Biochemist: The target is a Burkholderiaceae protein containing a translation initiation factor IF-2 N-terminal domain.

Target sequence: MKNPTVKHFASELDMSPQVLLDLLKSARVVKQSFEDRVSDADKVRLHAYLLSKHTSTKAVSTRKLTPERPCQHKLPLSFP

Starting minibinder: MKEIYELIEKYKEEVKKSEDVSSAIIRLAFKFKKEVEKSSKEELEEIIDVVEDILEEEEDEDVKELLIIFLNILEDLLS

Co-folded model of the target and the binder:
Amino acid sequence: MKNPTVKHFASELDMSPQVLLDLLKSARVVKQSFEDRVSDADKVRLHAYLLSKHTSTKAVSTRKLTPERPCQHKLPLSFP
Amino acid sequence: MKEIYELIEKYKEEVKKSEDVSSAIIRLAFKFKKEVEKSSKEELEEIIDVVEDILEEEEDEDVKELLIIFLNILEDLLS
């Protein structure tokens, strides 16, 4: 079946439909009910969201301290 | 460790066979998460190394995307 409902797709993923709705919303796919269908374009968006979840938010090294300087000025844990 | 390598190879085959690649990748990402979510931090780091090794050899764009998603899941679990 090419275009499952949110409920059906969630069942295939072994998760609740509400969790899938929240996940789709994170990927910019908003569904109004569990009976809305998940199109191929929606799946592509979710797929792209999963790919970029870490890399797009971080460019890999953003977990390092790279503030515009405020952390240094808040007294000085790293003054020496 | 051999078990996770074999699991990943199985998932790669499922992606290659699938007519609906995006659905397969999404499904396998969450199956992978369930398989690894209870692993220790040390086990997660080892799994990351395995996934990176496989990703380095892989030329199929869809499989590479699956493996990148696996890395994102593993790093999220470590955080």

Every structure and binding outcome here comes from computation, not from measurement.

With the starting design as our reference, is binding preserved, improved or reduced following Y5R and E75D?

Structural biologist: Preserved, in the prediction, so the reference stays. Binder position 5 has no stable contact as tyrosine or arginine. Glu75 only grazes the target's His54, and the shorter aspartate loses that touch as the pose shifts.

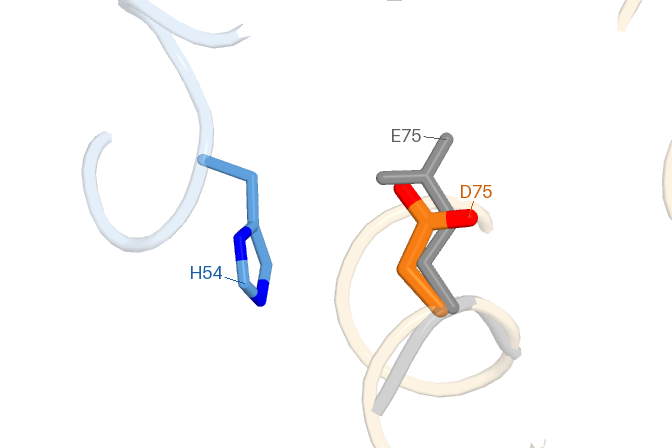
E75D near target His54, with the old binder overlaid on the new pose, the old side chain gray, the new one orange and the target residue blue. Throughout, dashed lines are the polar contacts of just the one model drawn; the discussion ignores those that don't recur across predictions.

Biochemist: Does K34L improve complementarity at the interface?

Structural biologist: No, predicted binding worsens, and the mutation is dropped. Lys34, on binder helix 2, forms a salt bridge with the target's Asp14 and hydrogen-bonds to its backbone. Leucine's side chain can do neither, which probably explains the loss.

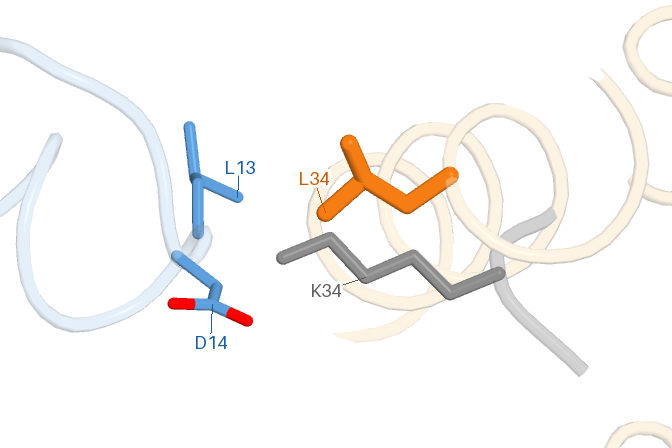
K34L beside target Leu13 and Asp14.

Biochemist: Would you expect S79N to destabilise the complex?

Structural biologist: No, stability likely stays the same. The binder's last residue has no lasting hold on the target in either form, and serine stays.

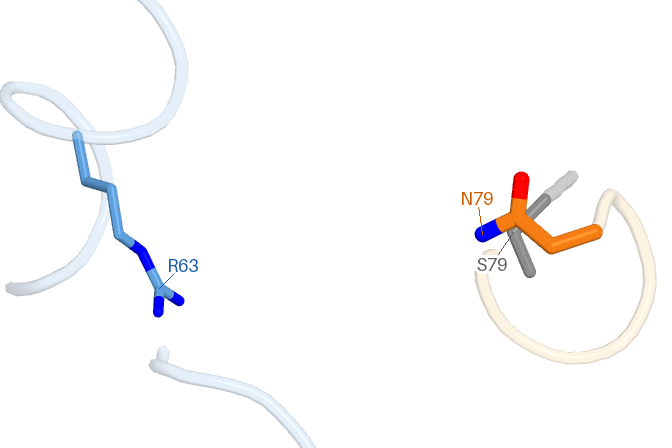
S79N with target Arg63.

Biochemist: Is binding preserved, improved or reduced following S22H and S23T?

Structural biologist: Improved, by prediction, and this candidate becomes the reference. Both serines on binder helix 2 lay against the target's Lys43. His22 now reaches target Val44 and hydrogen-bonds to His47, while Thr23 keeps the hydrogen bond to Lys43 and adds contact with target Phe9. The larger side chains plausibly fill more space while still offering polar groups, though their contributions can't be separated.

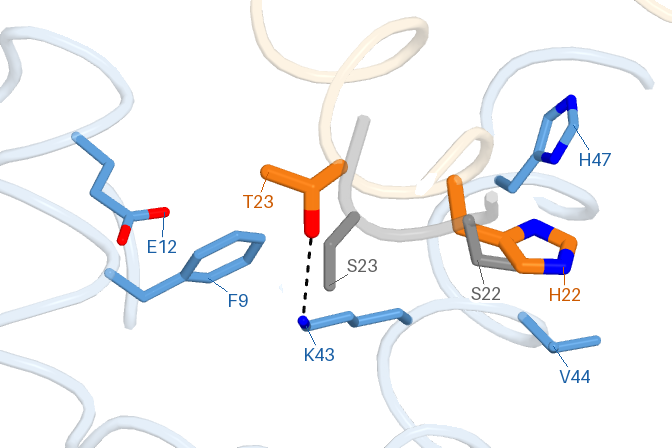
S22H and S23T among target Phe9, Lys43, Val44 and His47.

Biochemist: Do D49A, E52G, I68T and L71F improve the fit?

Structural biologist: No, computed binding is about unchanged, so none is kept. Glycine removes binder Glu52's salt bridge to target Arg63, suggesting that pairing is dispensable. Thr68 rests on the target's Leu51 as isoleucine did, and binder positions 49 and 71 remain unengaged.

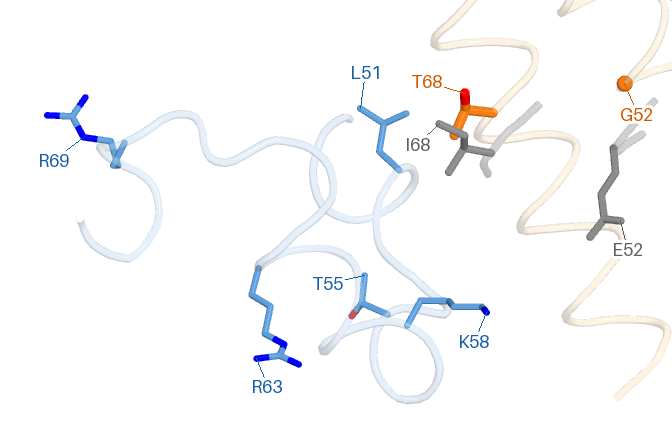
I68T and E52G with target residues including Leu51 and Arg63.

Biochemist: Would L71H with D76A destabilise the complex?

Structural biologist: No, its expected stability is similar, and the reference stands. Binder position 71 again finds no steady partner. Asp76 only brushed the target's Lys53 and His54, so alanine seems to give up little.

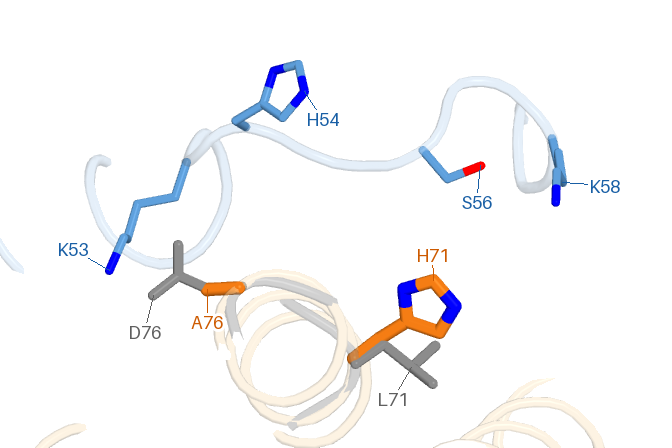
D76A and L71H with target Lys53, His54, Ser56 and Lys58.

Biochemist: How does binding fare following D20N, K34T, E65K and D76E?

Structural biologist: It is greatly reduced in the prediction, and the candidate is discarded. Neutral Asn20 loses the salt bridge to target Lys43, and Thr34 lets go of target Asp14. Lys65 still lies against the target's His47 and Leu51 but loses the hydrogen bond to His47, and binder Ile26 comes away from Lys43. Glu76 does gain a salt bridge to target Lys53. The lost polar contacts probably outweigh it, consistent with K34L, but no single mutation can be blamed.

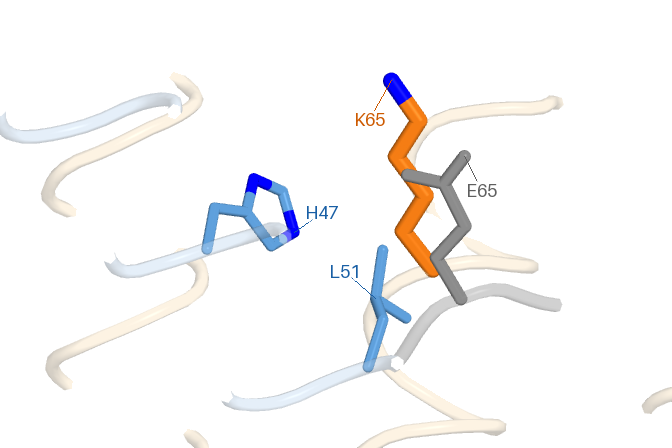
E65K beside target His47 and Leu51.

Biochemist: Do H22Y, E75D, D76S and L78D improve complementarity?

Structural biologist: No, modelled binding hardly changes, and we keep the reference. Tyr22 lacks histidine's hydrogen bond to target His47, but sits against both Val44 and His47, which may compensate. Binder Glu75 pairs with target Arg63 in this reference, whereas aspartate merely skims His54. Neither Ser76 nor Asp78 holds on to the target.

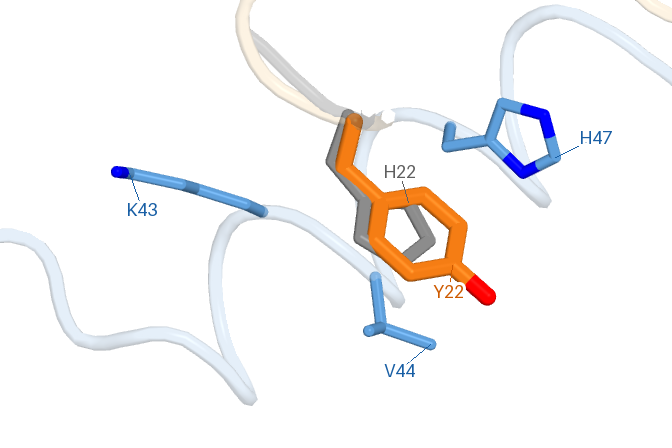
H22Y with target Lys43, Val44 and His47.

Biochemist: Would you expect E65D and S79N to destabilise the complex?

Structural biologist: No, predicted stability stays level, and neither is adopted. Though shorter, binder Asp65 keeps the hydrogen bond to target His47 and the packing against His47 and Leu51, so either acid appears to serve. Position 79 still has no stable contact.

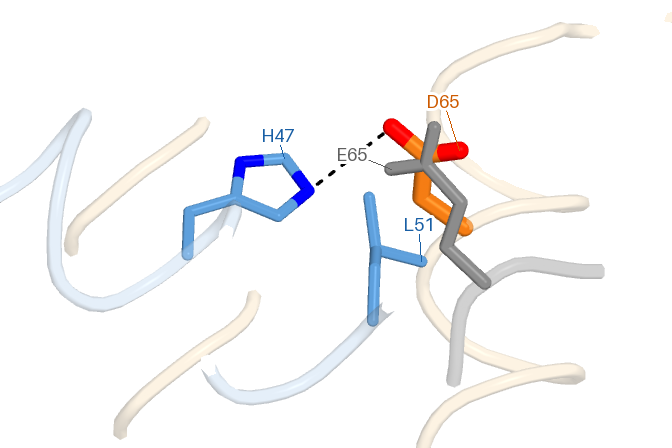
E65D beside target His47 and Leu51.

Biochemist: Is binding preserved, improved or reduced following I25T?

Structural biologist: Preserved, as modelled, so the reference is unchanged. Threonine, branched like isoleucine, still leans on the target's His47. Nearby, binder His22 trades its hydrogen bond to that residue for simple packing.

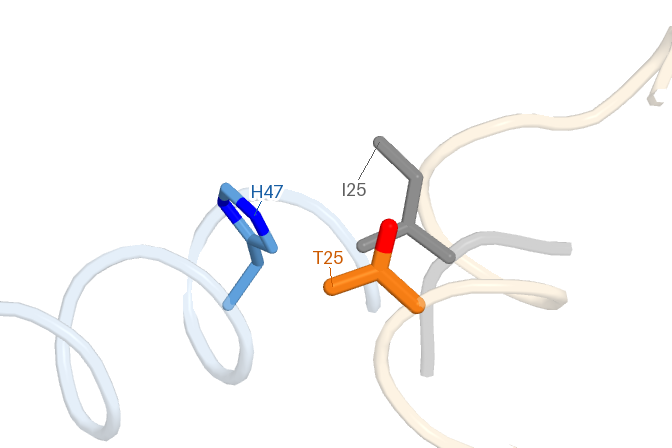
I25T beside target His47.

Biochemist: Do E3F, K17R, E65D and D76E make a better match to the target?

Structural biologist: Yes, predicted binding improves, and all four enter the reference. Binder Glu76, one methylene longer than aspartate, turns a glancing contact with target Lys53 into a salt bridge. Asp65 retains the contacts with target His47 and Leu51, while positions 3 and 17 on binder helix 1 stay unengaged. The bridge is a plausible cause, but this candidate doesn't isolate it.

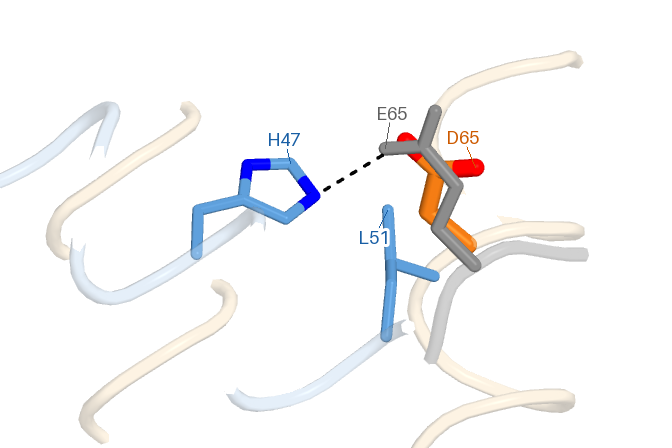
E65D with target His47 and Leu51.

Biochemist: Would K10E and F30I destabilise the complex?

Structural biologist: No, the complex is predicted to be stabilised, and both are carried forward. Binder Phe30 touched the target's Met15, Leu23 and Leu50, while Ile30 keeps only Met15, and position 10 has no steady contact either way. The pose shifts, so a smaller hydrophobic residue may let the binder settle differently, but the contacts alone don't explain the gain.

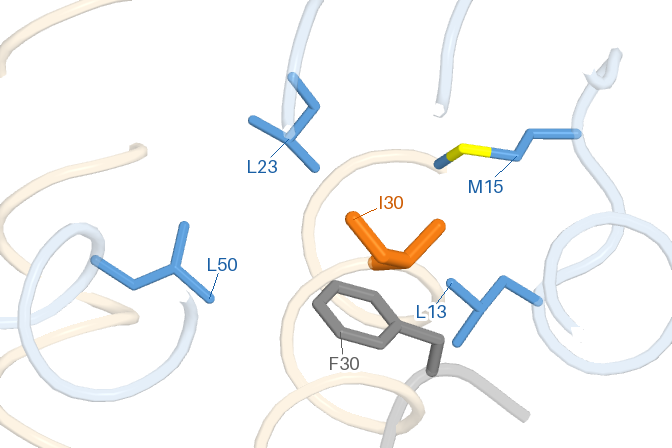
F30I among target Leu13, Met15, Leu23 and Leu50.

Biochemist: What happens to binding following I68H and L71V?

Structural biologist: It is reduced in the model, so both are dropped. Binder Ile68 nestled against target Leu51, which histidine scarcely reaches, and Val71 adds only a faint touch on target His54. Lost packing is the likely cause, since the tolerated Thr68 kept that contact.

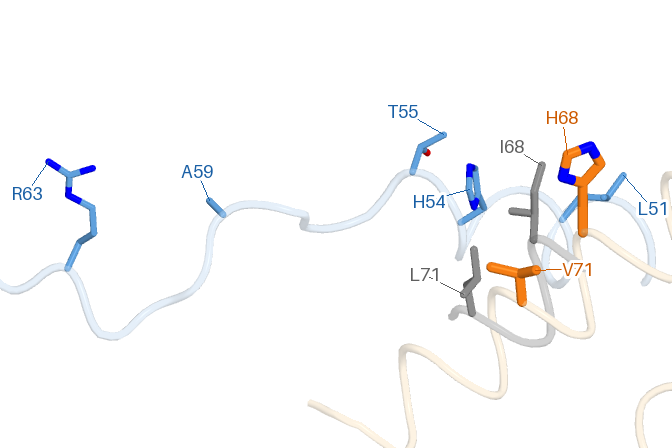
I68H and L71V with target residues including Leu51 and His54.

Biochemist: Do A29P and E76D improve complementarity?

Structural biologist: No, computed binding worsens sharply, and the reference stands. Binder Ala29 lightly touched target Leu50 and proline doesn't, while Asp76 gives up the salt bridge to target Lys53. The pose shifts, with binder His22 moving from the target's Val44 to Asp40, and both His22 and Asp65 losing their hydrogen bonds to target His47. Proline lacks a backbone amide hydrogen and may distort helix 2, compounding the lost bridge.

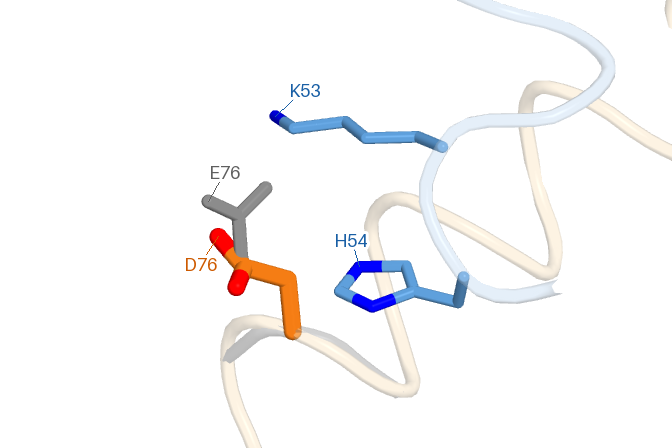
E76D near target Lys53 and His54, with the old binder overlaid on the new pose.

Biochemist: Would you expect R27H, D65F, I69Y and N72H to destabilise the complex?

Structural biologist: Yes, it is predicted to be severely destabilised, and none is kept. In the reference, binder Arg27 lies on target Leu13, Asp65 on His47 and Leu51, and Ile69 on Leu50 and Leu51. Binder Asn72 hydrogen-bonds to the target backbone at Leu50, Leu51, Lys53 and Thr55. Rings may be too bulky for these sites, but the candidate can't be placed reliably, so its contacts are unknown.

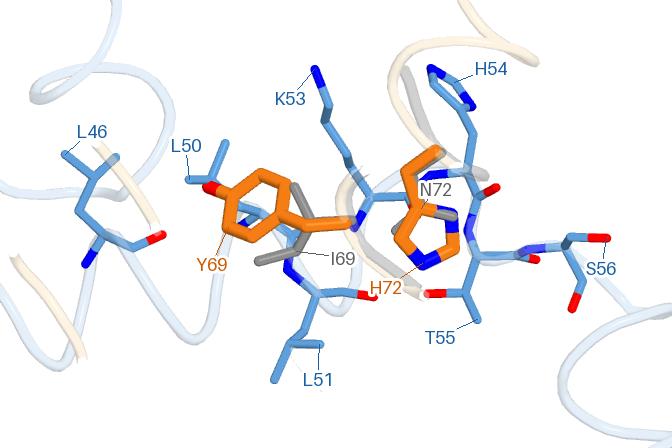
N72H and I69Y overlaid on the earlier design's pose, near target Leu50, Leu51, Lys53 and Thr55.

Biochemist: Is binding preserved, improved or reduced following E52K?

Structural biologist: Preserved, by prediction, and glutamate stays. This position on binder helix 3 has no persistent contact in either model, which may be why reversing its charge matters little.

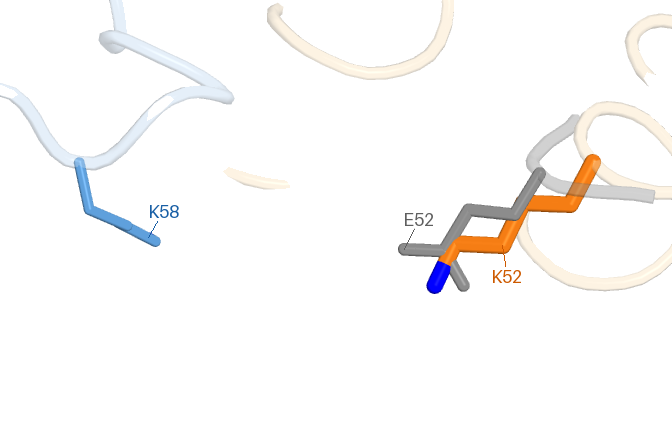
E52K with target Lys58.

Biochemist: Does E52R improve the fit?

Structural biologist: No, expected binding is essentially unchanged, as is the reference. Like glutamate, arginine finds no steady partner. The pose shifts and binder Asn72 comes against target His54, without evident benefit.

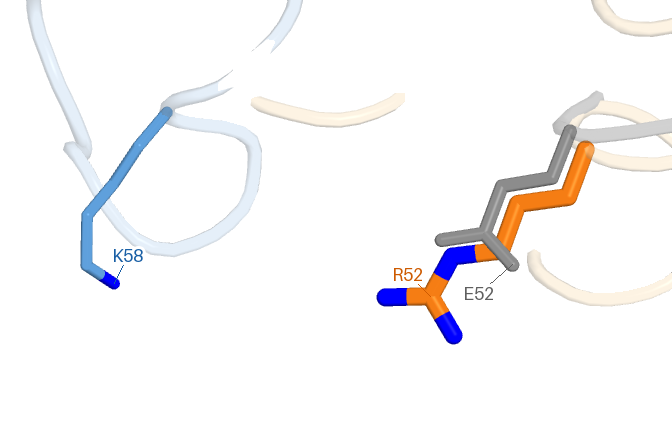
E52R with target Lys58.

Biochemist: Would I25T destabilise the complex in the present reference?

Structural biologist: No, the model has it stabilised, and this candidate becomes the reference. Thr25 contacts target His47 as isoleucine did. Elsewhere, binder Asn72 gains packing on target His54, while Asp65 loses its hydrogen bond and packing with His47. That exchange doesn't clearly explain the gain. The same mutation was neutral earlier, so its value seems to depend on the surrounding sequence.

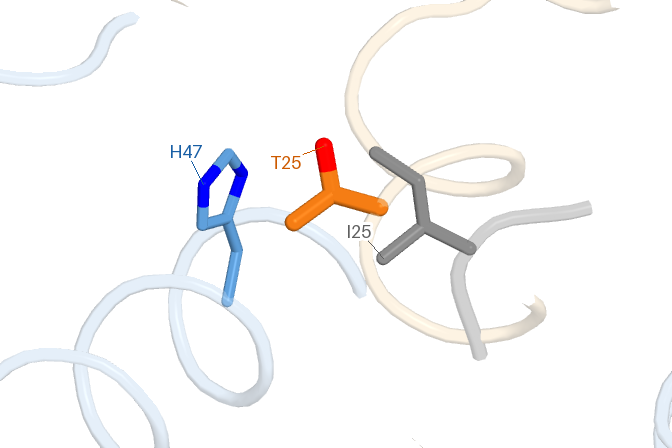
I25T with target His47.

Biochemist: Is binding preserved, improved or reduced following H22V, I48R, E61S and D62A?

Structural biologist: Greatly reduced, in the prediction, so the candidate is set aside. Binder His22 lay against target Lys43 and Val44 and hydrogen-bonded to His47 and the Thr66 backbone. Valine packs against Lys43, Val44 and His47 but cannot make those bonds. As the pose shifts, binder Asp20 loses its bridge to Lys43 and Thr23 leaves Phe9, although Ile26 gains packing on target His47 and Lys34 on Asp14. Binder Glu61 only grazed target Arg63, and positions 48 and 62 make no stable contact, so H22V is the main suspect, though it isn't tested alone.

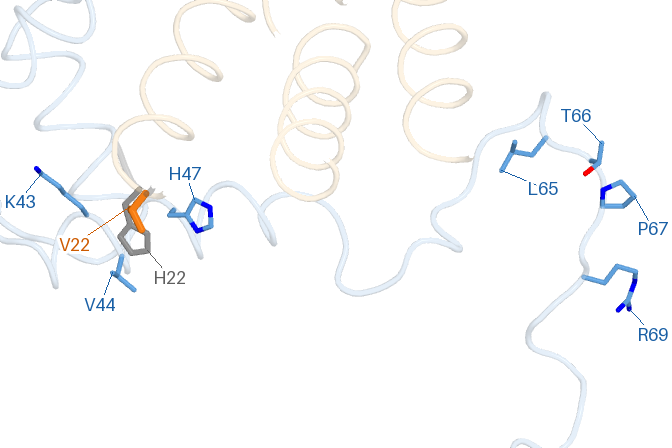
H22V among target residues including Lys43, Val44, His47 and Thr66.

Biochemist: Which design is best overall?

Structural biologist: The one carrying E3F, K10E, K17R, S22H, S23T, I25T, F30I, E65D and D76E. It is predicted to bind far better than the start, with a confidently modelled interface.

Final sequence: MKFIYELIEEYKEEVKRSEDVHTATIRLAIKFKKEVEKSSKEELEEIIDVVEDILEEEEDEDVKDLLIIFLNILEELLS

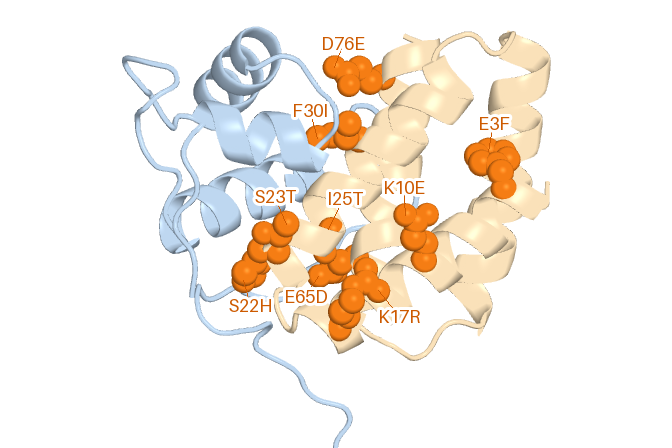
The final complex, with the target pale blue, the binder pale orange and side chains that differ from the start as orange spheres.

Biochemist: What does this target want from a binder?

Structural biologist: The predictions favor hydrophobic packing from binder helices 2 and 4, bordered by polar contacts. Ile26 and Ile30 together cover the target's Phe9, Leu13, Met15 and Leu46, while Ile68 and Ile69 cover its Leu50 and Leu51. Around these, the binder does best with an acid at 20 for target Lys43, lysine at 34 for Asp14, and glutamate at 76, long enough to reach Lys53.

The models also favor a hydrogen-bonding ring such as histidine at binder position 22, threonines at 23 and 25, and asparagine at 72 facing the target backbone. Either acid suits position 65, and positions 52 and 79 tolerate change.

They argue against replacing the binder's Lys34 with a neutral residue or loosening the packing on target Leu51. Valine at 22, proline within helix 2, and rings placed together at 27, 65, 69 and 72 also look best avoided, although each appears only alongside other mutations.